# Designing a minibinder for a VbhA domain protein

The target is an antitoxin VbhA domain-containing protein from Candidatus Veblenbacteria, possibly just one domain of it. The site is a helix near its N-terminus, together with the flanking loops.

Target sequence: MSETNELTDPRLQIEEIRGRIYSMGANDSEMSEINNIVHDFETNKISAEEAVKKSNEILERKQDYH

Starting minibinder, 83 residues: SASEKEVERILREFVSGSKKELKKRAKKARKKAEKKGLKKAANRFDFLVEQIEREGKDFAVELLQRNMRDPKFRKAFVRVVKQ

Every structure and binding effect here is computed, presumably a fair guess but never a measurement. Each variant makes replacements in the binder's best sequence so far, called the template.

## Variant 1

Problem: The starting design has no reliable placement on the target. What does Arg44Phe/Gln65Lys/Asn67Phe do?

Solution: Computed binding goes up sharply, and this becomes the template. Phe67, in binder helix 4, lies against target Glu16, Gly19 and Arg20. Phe44, in helix 3, grazes target Ser23, while Lys65 makes no lasting contact. Glycine has no side chain, so target Gly19 plausibly leaves room for a ring, though the replacements share the credit.

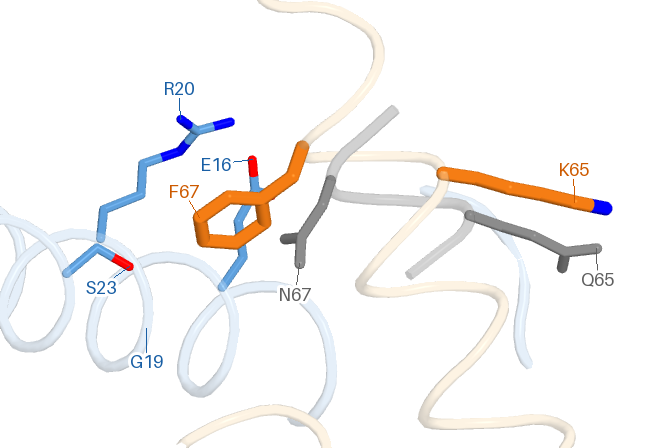
Asn67Phe/Gln65Lys near target Glu16, Gly19, Arg20 and Ser23, with old side chains gray, new ones orange and target residues blue. Dashes in these pictures mark polar contacts in a single prediction; some don't hold up in repeat predictions, and the text doesn't count them.

## Variant 2

Problem: Binder Phe44 grazes target Ser23, Phe67 covers target Glu16, Gly19 and Arg20, and Arg69 brushes target Leu7. What follows from Phe44Val/Phe67Met/Arg69Glu?

Solution: Computed binding drops steeply, so the template stays. Val44 still grazes target Ser23, but Met67 loses target Glu16, and Glu69 sits near that same acid. Reduced packing and charge repulsion may both contribute.

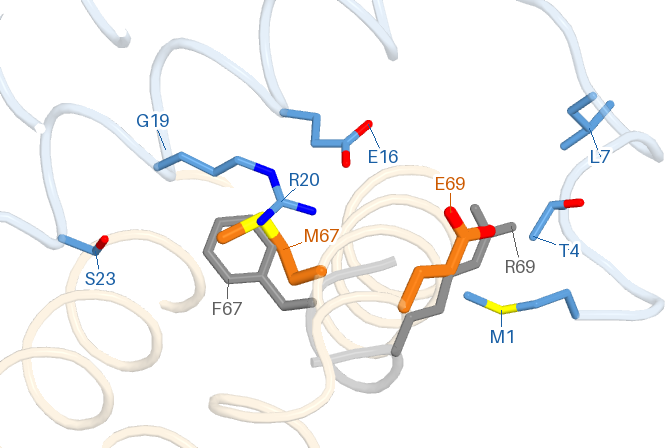
Phe67Met/Arg69Glu with target Leu7, Glu16, Gly19 and Arg20.

## Variant 3

Problem: In binder helix 4, Phe59 rests on target Arg11, Leu12 and Glu15, and Phe67 covers the patch around target Gly19. How does Phe59Ile/Phe67Glu fare?

Solution: Computed binding goes far down, leaving no dependable placement. Both rings are gone, and Glu67 would probably be repelled by target Glu16.

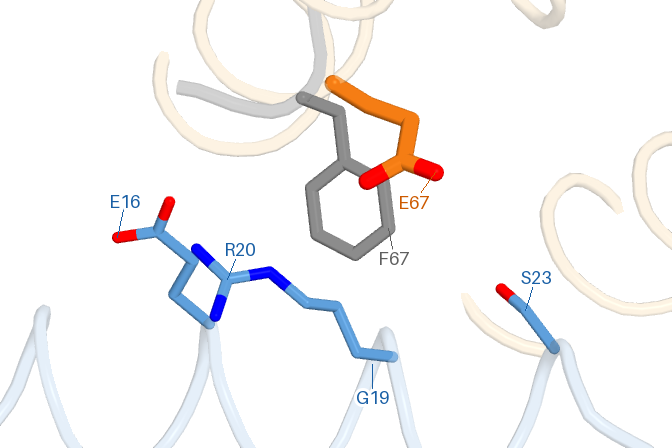
Phe67Glu with target Glu16, Gly19, Arg20 and Ser23.

## Variant 4

Problem: Binder Asn43 meets target Tyr22 and Ser23, hydrogen-bonding to the latter's backbone. Glu62 touches target Leu12, and Leu63 target Leu12, Glu15 and Glu16. What does Asn43Asp/Glu62Pro/Leu63Gln do?

Solution: There is a large fall in computed binding, and the pose becomes uncertain. Proline lacks the backbone hydrogen that a helix uses and may distort helix 4, while glutamine is a less oily partner for target Leu12.

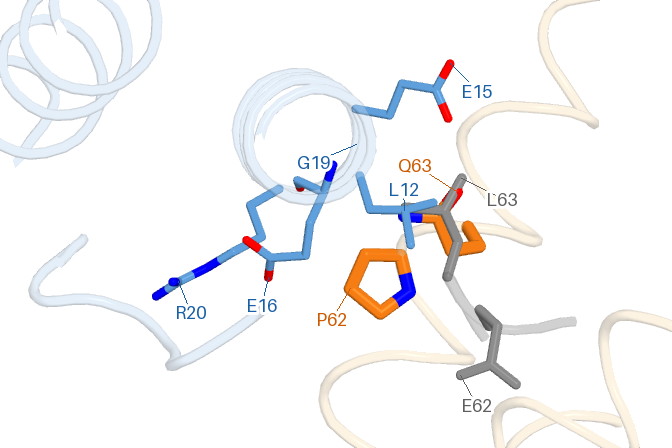
Leu63Gln/Glu62Pro with target Leu12, Glu15 and Glu16.

## Variant 5

Problem: Binder Ile10 and Leu48 have no regular target contact, while Glu55 forms a salt bridge with target Arg11. What comes of Ile10Leu/Leu48Phe/Glu55Tyr?

Solution: Computed binding goes down heavily, with no trustworthy pose. Tyrosine cannot keep the salt bridge, but the other replacements might also disturb the binder's own packing.

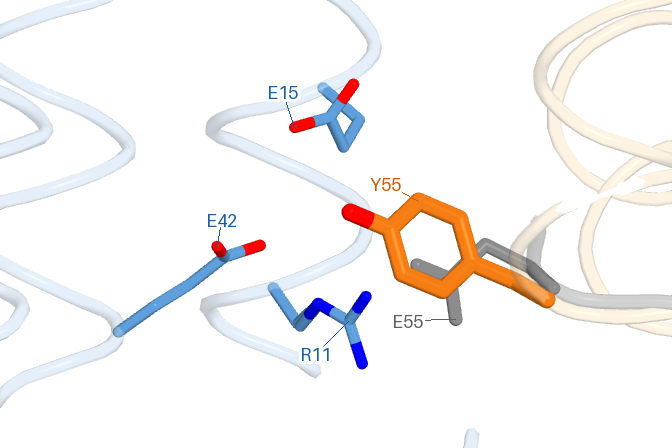
Glu55Tyr, laid onto the template's pose, with target Arg11, Glu15 and Glu42.

## Variant 6

Problem: Binder Asn43 bonds to the backbone of target Ser23, Glu50 pairs with target Arg18, and Phe67 lies over target Gly19. How does Asn43Ser/Glu50Gln/Phe67Tyr compare?

Solution: Computed binding is far lower, and the binder cannot be reliably placed. Serine may be too short for the hydrogen bond, glutamine lacks the charge, and tyrosine's hydroxyl may be costly to bury.

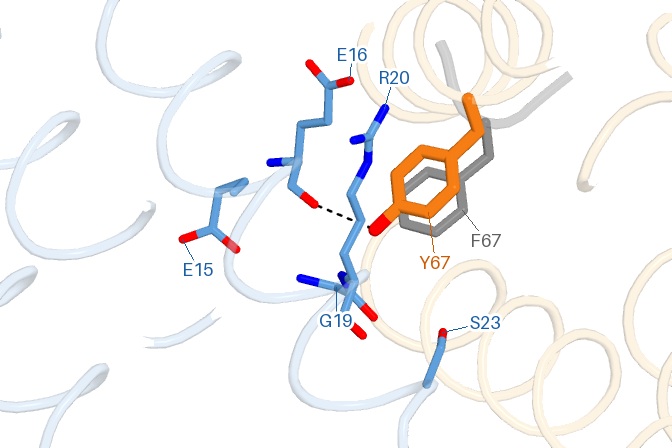
Phe67Tyr with target Glu15, Glu16, Gly19, Arg20 and Ser23.

## Variant 7

Problem: Binder Phe59 and Phe67 sit around target Leu12 and Gly19, respectively. What happens with Phe59Glu/Phe67Leu?

Solution: Computed binding plunges, and no clear pose emerges. Glu59 would bring an acid near target Glu15, and leucine, although hydrophobic, may not substitute for a flat ring.

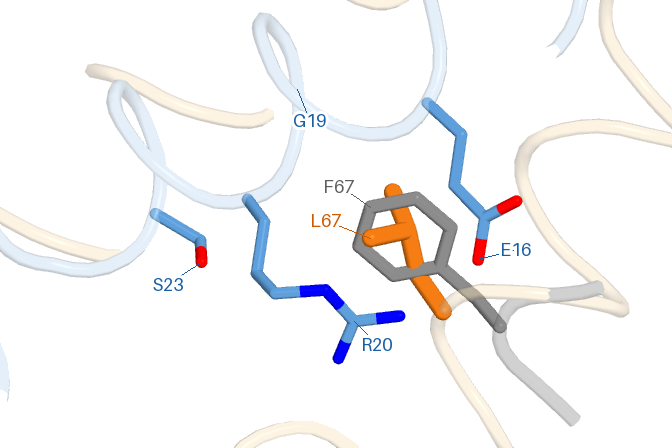
Phe67Leu with target Glu16, Gly19, Arg20 and Ser23.

## Variant 8

Problem: Binder Lys40 skims target Ser23 and Met24, and Glu62 leans on target Leu12. What is the effect of Lys40Gln/Glu62Arg?

Solution: Computed binding goes up, giving a new template. Gln40 settles against target Ser23 and Met24. Arg62 keeps the contact with target Leu12 and adds salt bridges to target Glu6 and Asp9. A positive charge probably suits this acidic loop, though either replacement could supply the gain.

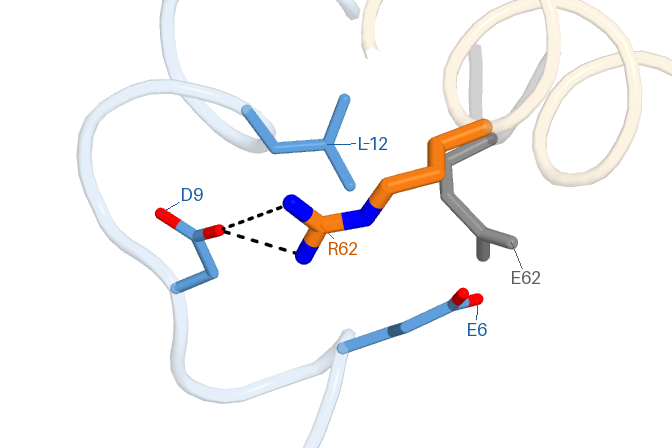
Glu62Arg with target Glu6, Asp9 and Leu12.

## Variant 9

Problem: Binder Gln40 contacts target Ser23 and Met24, Gln51 hydrogen-bonds to target Glu15, and Phe67 covers target Gly19. What does Gln40Lys/Gln51Met/Phe67Asn do?

Solution: Computed binding falls a long way. Met51 rests against target Glu15, but Lys40 loosens its contacts and Asn67 only skims target Glu16 and Arg20. Binder Arg62 also loses its bridge to target Glu6. Uncovering target Gly19 is a plausible cost.

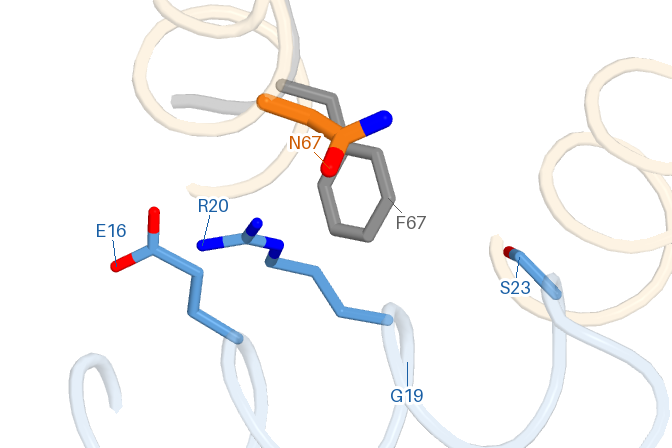
Phe67Asn with target Glu16, Gly19, Arg20 and Ser23.

## Variant 10

Problem: Binder Ala2, in a loop, and Val81, in helix 5, make no sustained target contact. How does Ala2Pro/Val81Ala fare?

Solution: Computed binding rises, and both replacements enter the template. Neither new residue engages the target, and binder Arg62 loses its bridge to target Glu6, so the contacts do not explain the gain.

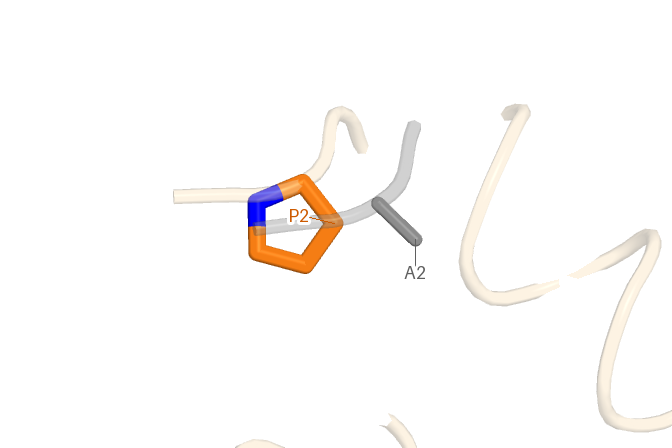
Ala2Pro, with no target residue near enough to draw.

## Variant 11

Problem: In binder helix 3, Phe44 brushes target Ser23, and Phe47 presses against target Arg18, Gly19 and Tyr22. What follows from Phe44Leu/Phe47Asn?

Solution: Computed binding goes down sharply. Leu44 fits against target Gly19 and Ser23, but Asn47 hardly reaches target Gly19 and Tyr22. Closer contact at position 44 apparently cannot make up for losing the broad ring at 47.

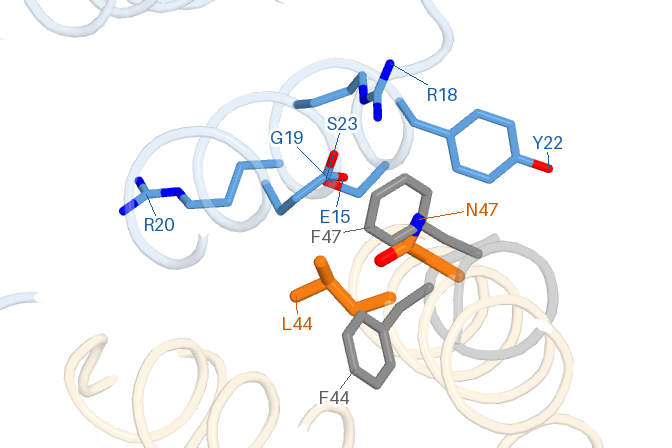
Phe47Asn/Phe44Leu with target Arg18, Gly19, Tyr22 and Ser23.

## Variant 12

Problem: Binder Glu55 pairs with target Arg11, Phe59 meets target Arg11, Leu12 and Glu15, and Phe67 covers target Gly19. What does Glu55Gln/Phe59Asn/Phe67Gln do?

Solution: Computed binding goes down. Gln55 grazes target Arg11, Asn59 retains only target Leu12, and Gln67 skims target Arg20 and Ser23. Binder Arg62 and Arg66 leave target Leu12, and the bridge to target Asp9 breaks. New contacts, including a bridge from binder Glu50 to target Arg18, may cushion the lost packing.

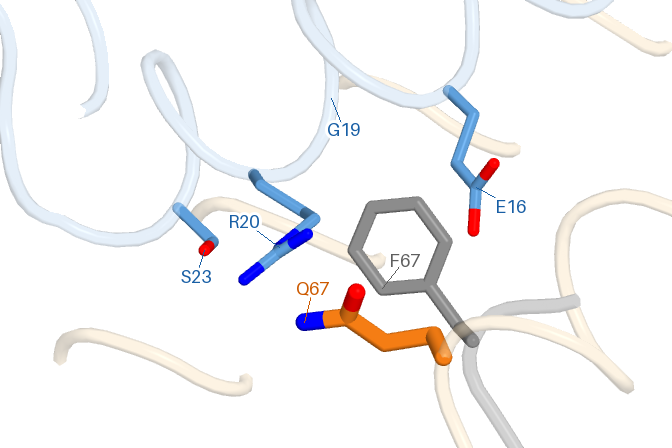
Phe67Gln with target Glu16, Gly19, Arg20 and Ser23.

## Variant 13

Problem: Binder Phe44 grazes target Ser23, Gln51 bonds to target Glu15, and Glu55 bridges to target Arg11. How does Phe44Gln/Gln51Ile/Glu55Lys compare?

Solution: Computed binding holds about level, and the template stays. Gln44 meets target Ser23, Ile51 and Lys55 lie against target Glu15, and Lys55 pairs with target Glu42. Binder Asp46 and Glu50 gain polar links to target Tyr22 and Arg18, while Phe67 slips off target Gly19 and Arg20. Gains and losses may cancel.

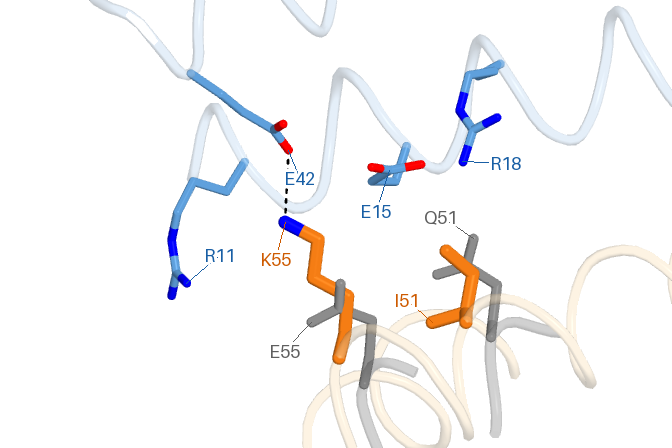
Glu55Lys/Gln51Ile with target Arg11, Glu15, Arg18 and Glu42.

## Variant 14

Problem: Binder Asn43 touches target Tyr22 and bonds to the backbone of target Ser23, while Leu63 contacts target Leu12 and Glu16. What comes of Asn43Tyr/Leu63Val?

Solution: Computed binding declines. Tyr43 spreads over target Tyr22, Ser23 and Gly25 without the hydrogen bond, Val63 keeps only target Leu12, and binder Gln40 loses target Met24. The missing bond and valine's shorter reach are both possible causes.

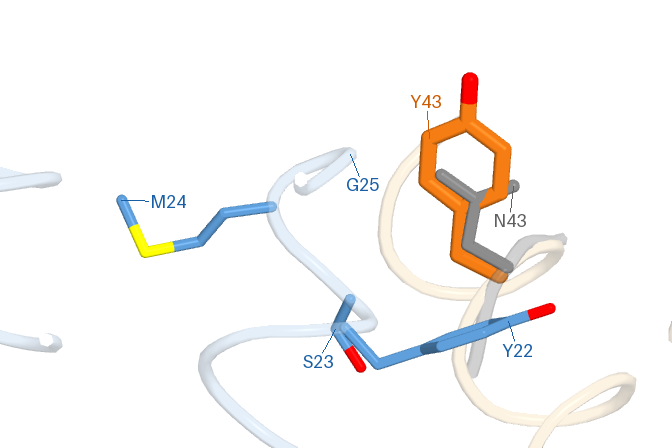
Asn43Tyr with target Tyr22, Ser23, Met24 and Gly25.

## Variant 15

Problem: Binder Gln51 hydrogen-bonds to target Glu15, while Ile10 and Lys75 have no consistent target partner. What happens with Ile10Val/Gln51Val/Lys75Glu?

Solution: Computed binding goes up, and this variant becomes the template. Val51 only brushes target Glu15, which binder Leu63 now contacts, and neither Val10 nor Glu75 engages the target. The hydrogen bond seems dispensable, but the contacts offer no clear cause for the gain.

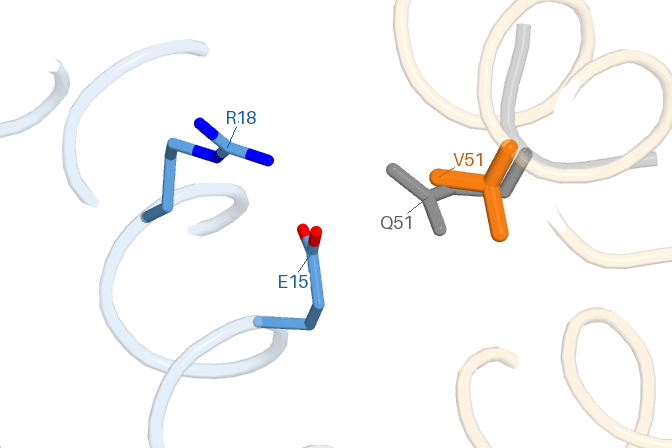
Gln51Val with target Glu15 and Arg18.

## Variant 16

Problem: Binder Phe44 skims target Ser23, and Phe47 now spans target Glu15, Arg18, Gly19 and Tyr22. What does Phe44Ser/Phe47Leu do?

Solution: Computed binding drops greatly, leaving the pose unresolved. Since position 44 accepted polar glutamine in variant 13, the smaller side chain at 47 is the likelier cause.

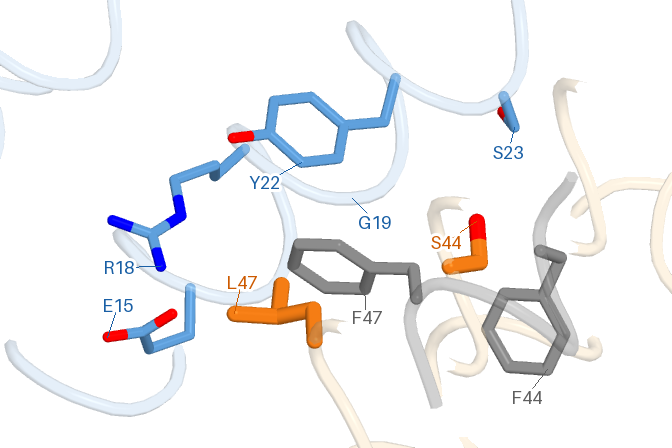
Phe47Leu/Phe44Ser with target Glu15, Arg18, Gly19, Tyr22 and Ser23.

## Variant 17

Problem: Binder Phe44 and Phe47 have those same contacts, and Leu63 rests on target Leu12, Glu15 and Glu16. How does Phe44Met/Phe47Met/Leu63His fare?

Solution: The result is a steep fall in computed binding, without a reliable placement. Flexible methionine may not reproduce a ring's flat face, and histidine may be too polar beside target Leu12.

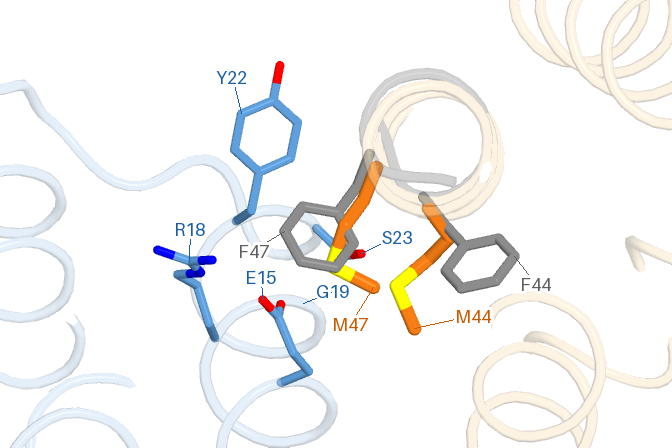
Phe47Met/Phe44Met, laid onto the template's pose, with target Glu15, Arg18, Gly19, Tyr22 and Ser23.

## Variant 18

Problem: Binder Val15, in helix 1, and Lys72, in helix 5, lack stable target contacts. What follows from Val15Thr/Lys72Glu?

Solution: Computed binding is essentially unchanged, and the template is kept. Neither new side chain engages the target, which may be why they matter little.

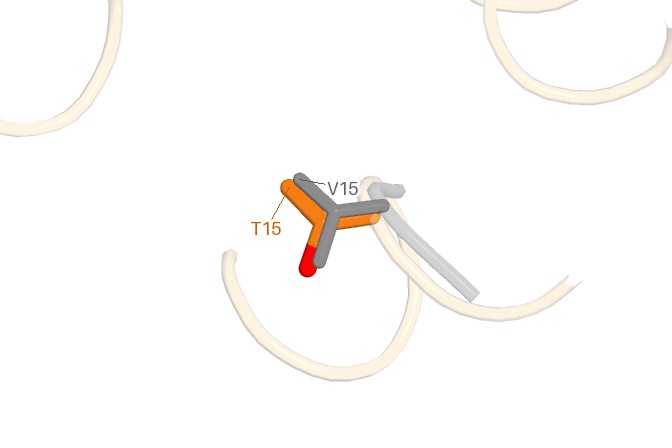
Val15Thr, with no target residue near enough to draw.

## What the predictions favor

The best design is variant 15, which also carries the replacements from variants 1, 8 and 10. Its computed binding is far above the start's, with a confidently predicted interface.

Final sequence: SPSEKEVERVLREFVSGSKKELKKRAKKARKKAEKKGLKQAANFFDFLVEVIEREGKDFAVRLLKRFMRDPKFREAFVRVAKQ

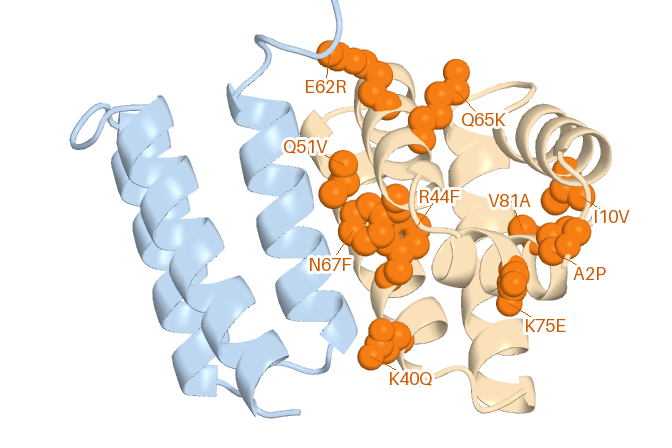
The final complex, with the target pale blue, the binder pale orange and side chains that differ from the start as orange spheres.

The predictions favor a hydrophobic face on binder helices 3 and 4. Phe47 and Phe67 flank target Gly19 and lie against its larger neighbors, while Phe59 and Leu63 gather around target Leu12 and Glu15. Every variant that replaces one of these lowers computed binding, although none changes it alone.

Polar side chains suit the edges: Gln40 against target Ser23 and Met24, Asn43 bonding to the backbone of target Ser23, and Arg54, Arg62 and Arg66 pairing with target Glu15, Asp9 and Glu16, respectively. Binder Glu55 bridges to target Arg11, but this position, like 44 and 51, appears more adaptable.

The predictions argue against acids facing target Glu15 or Glu16, proline within helix 4, and shorter or more polar residues at binder position 63. Above all, they favor keeping phenylalanine at binder positions 47, 59 and 67.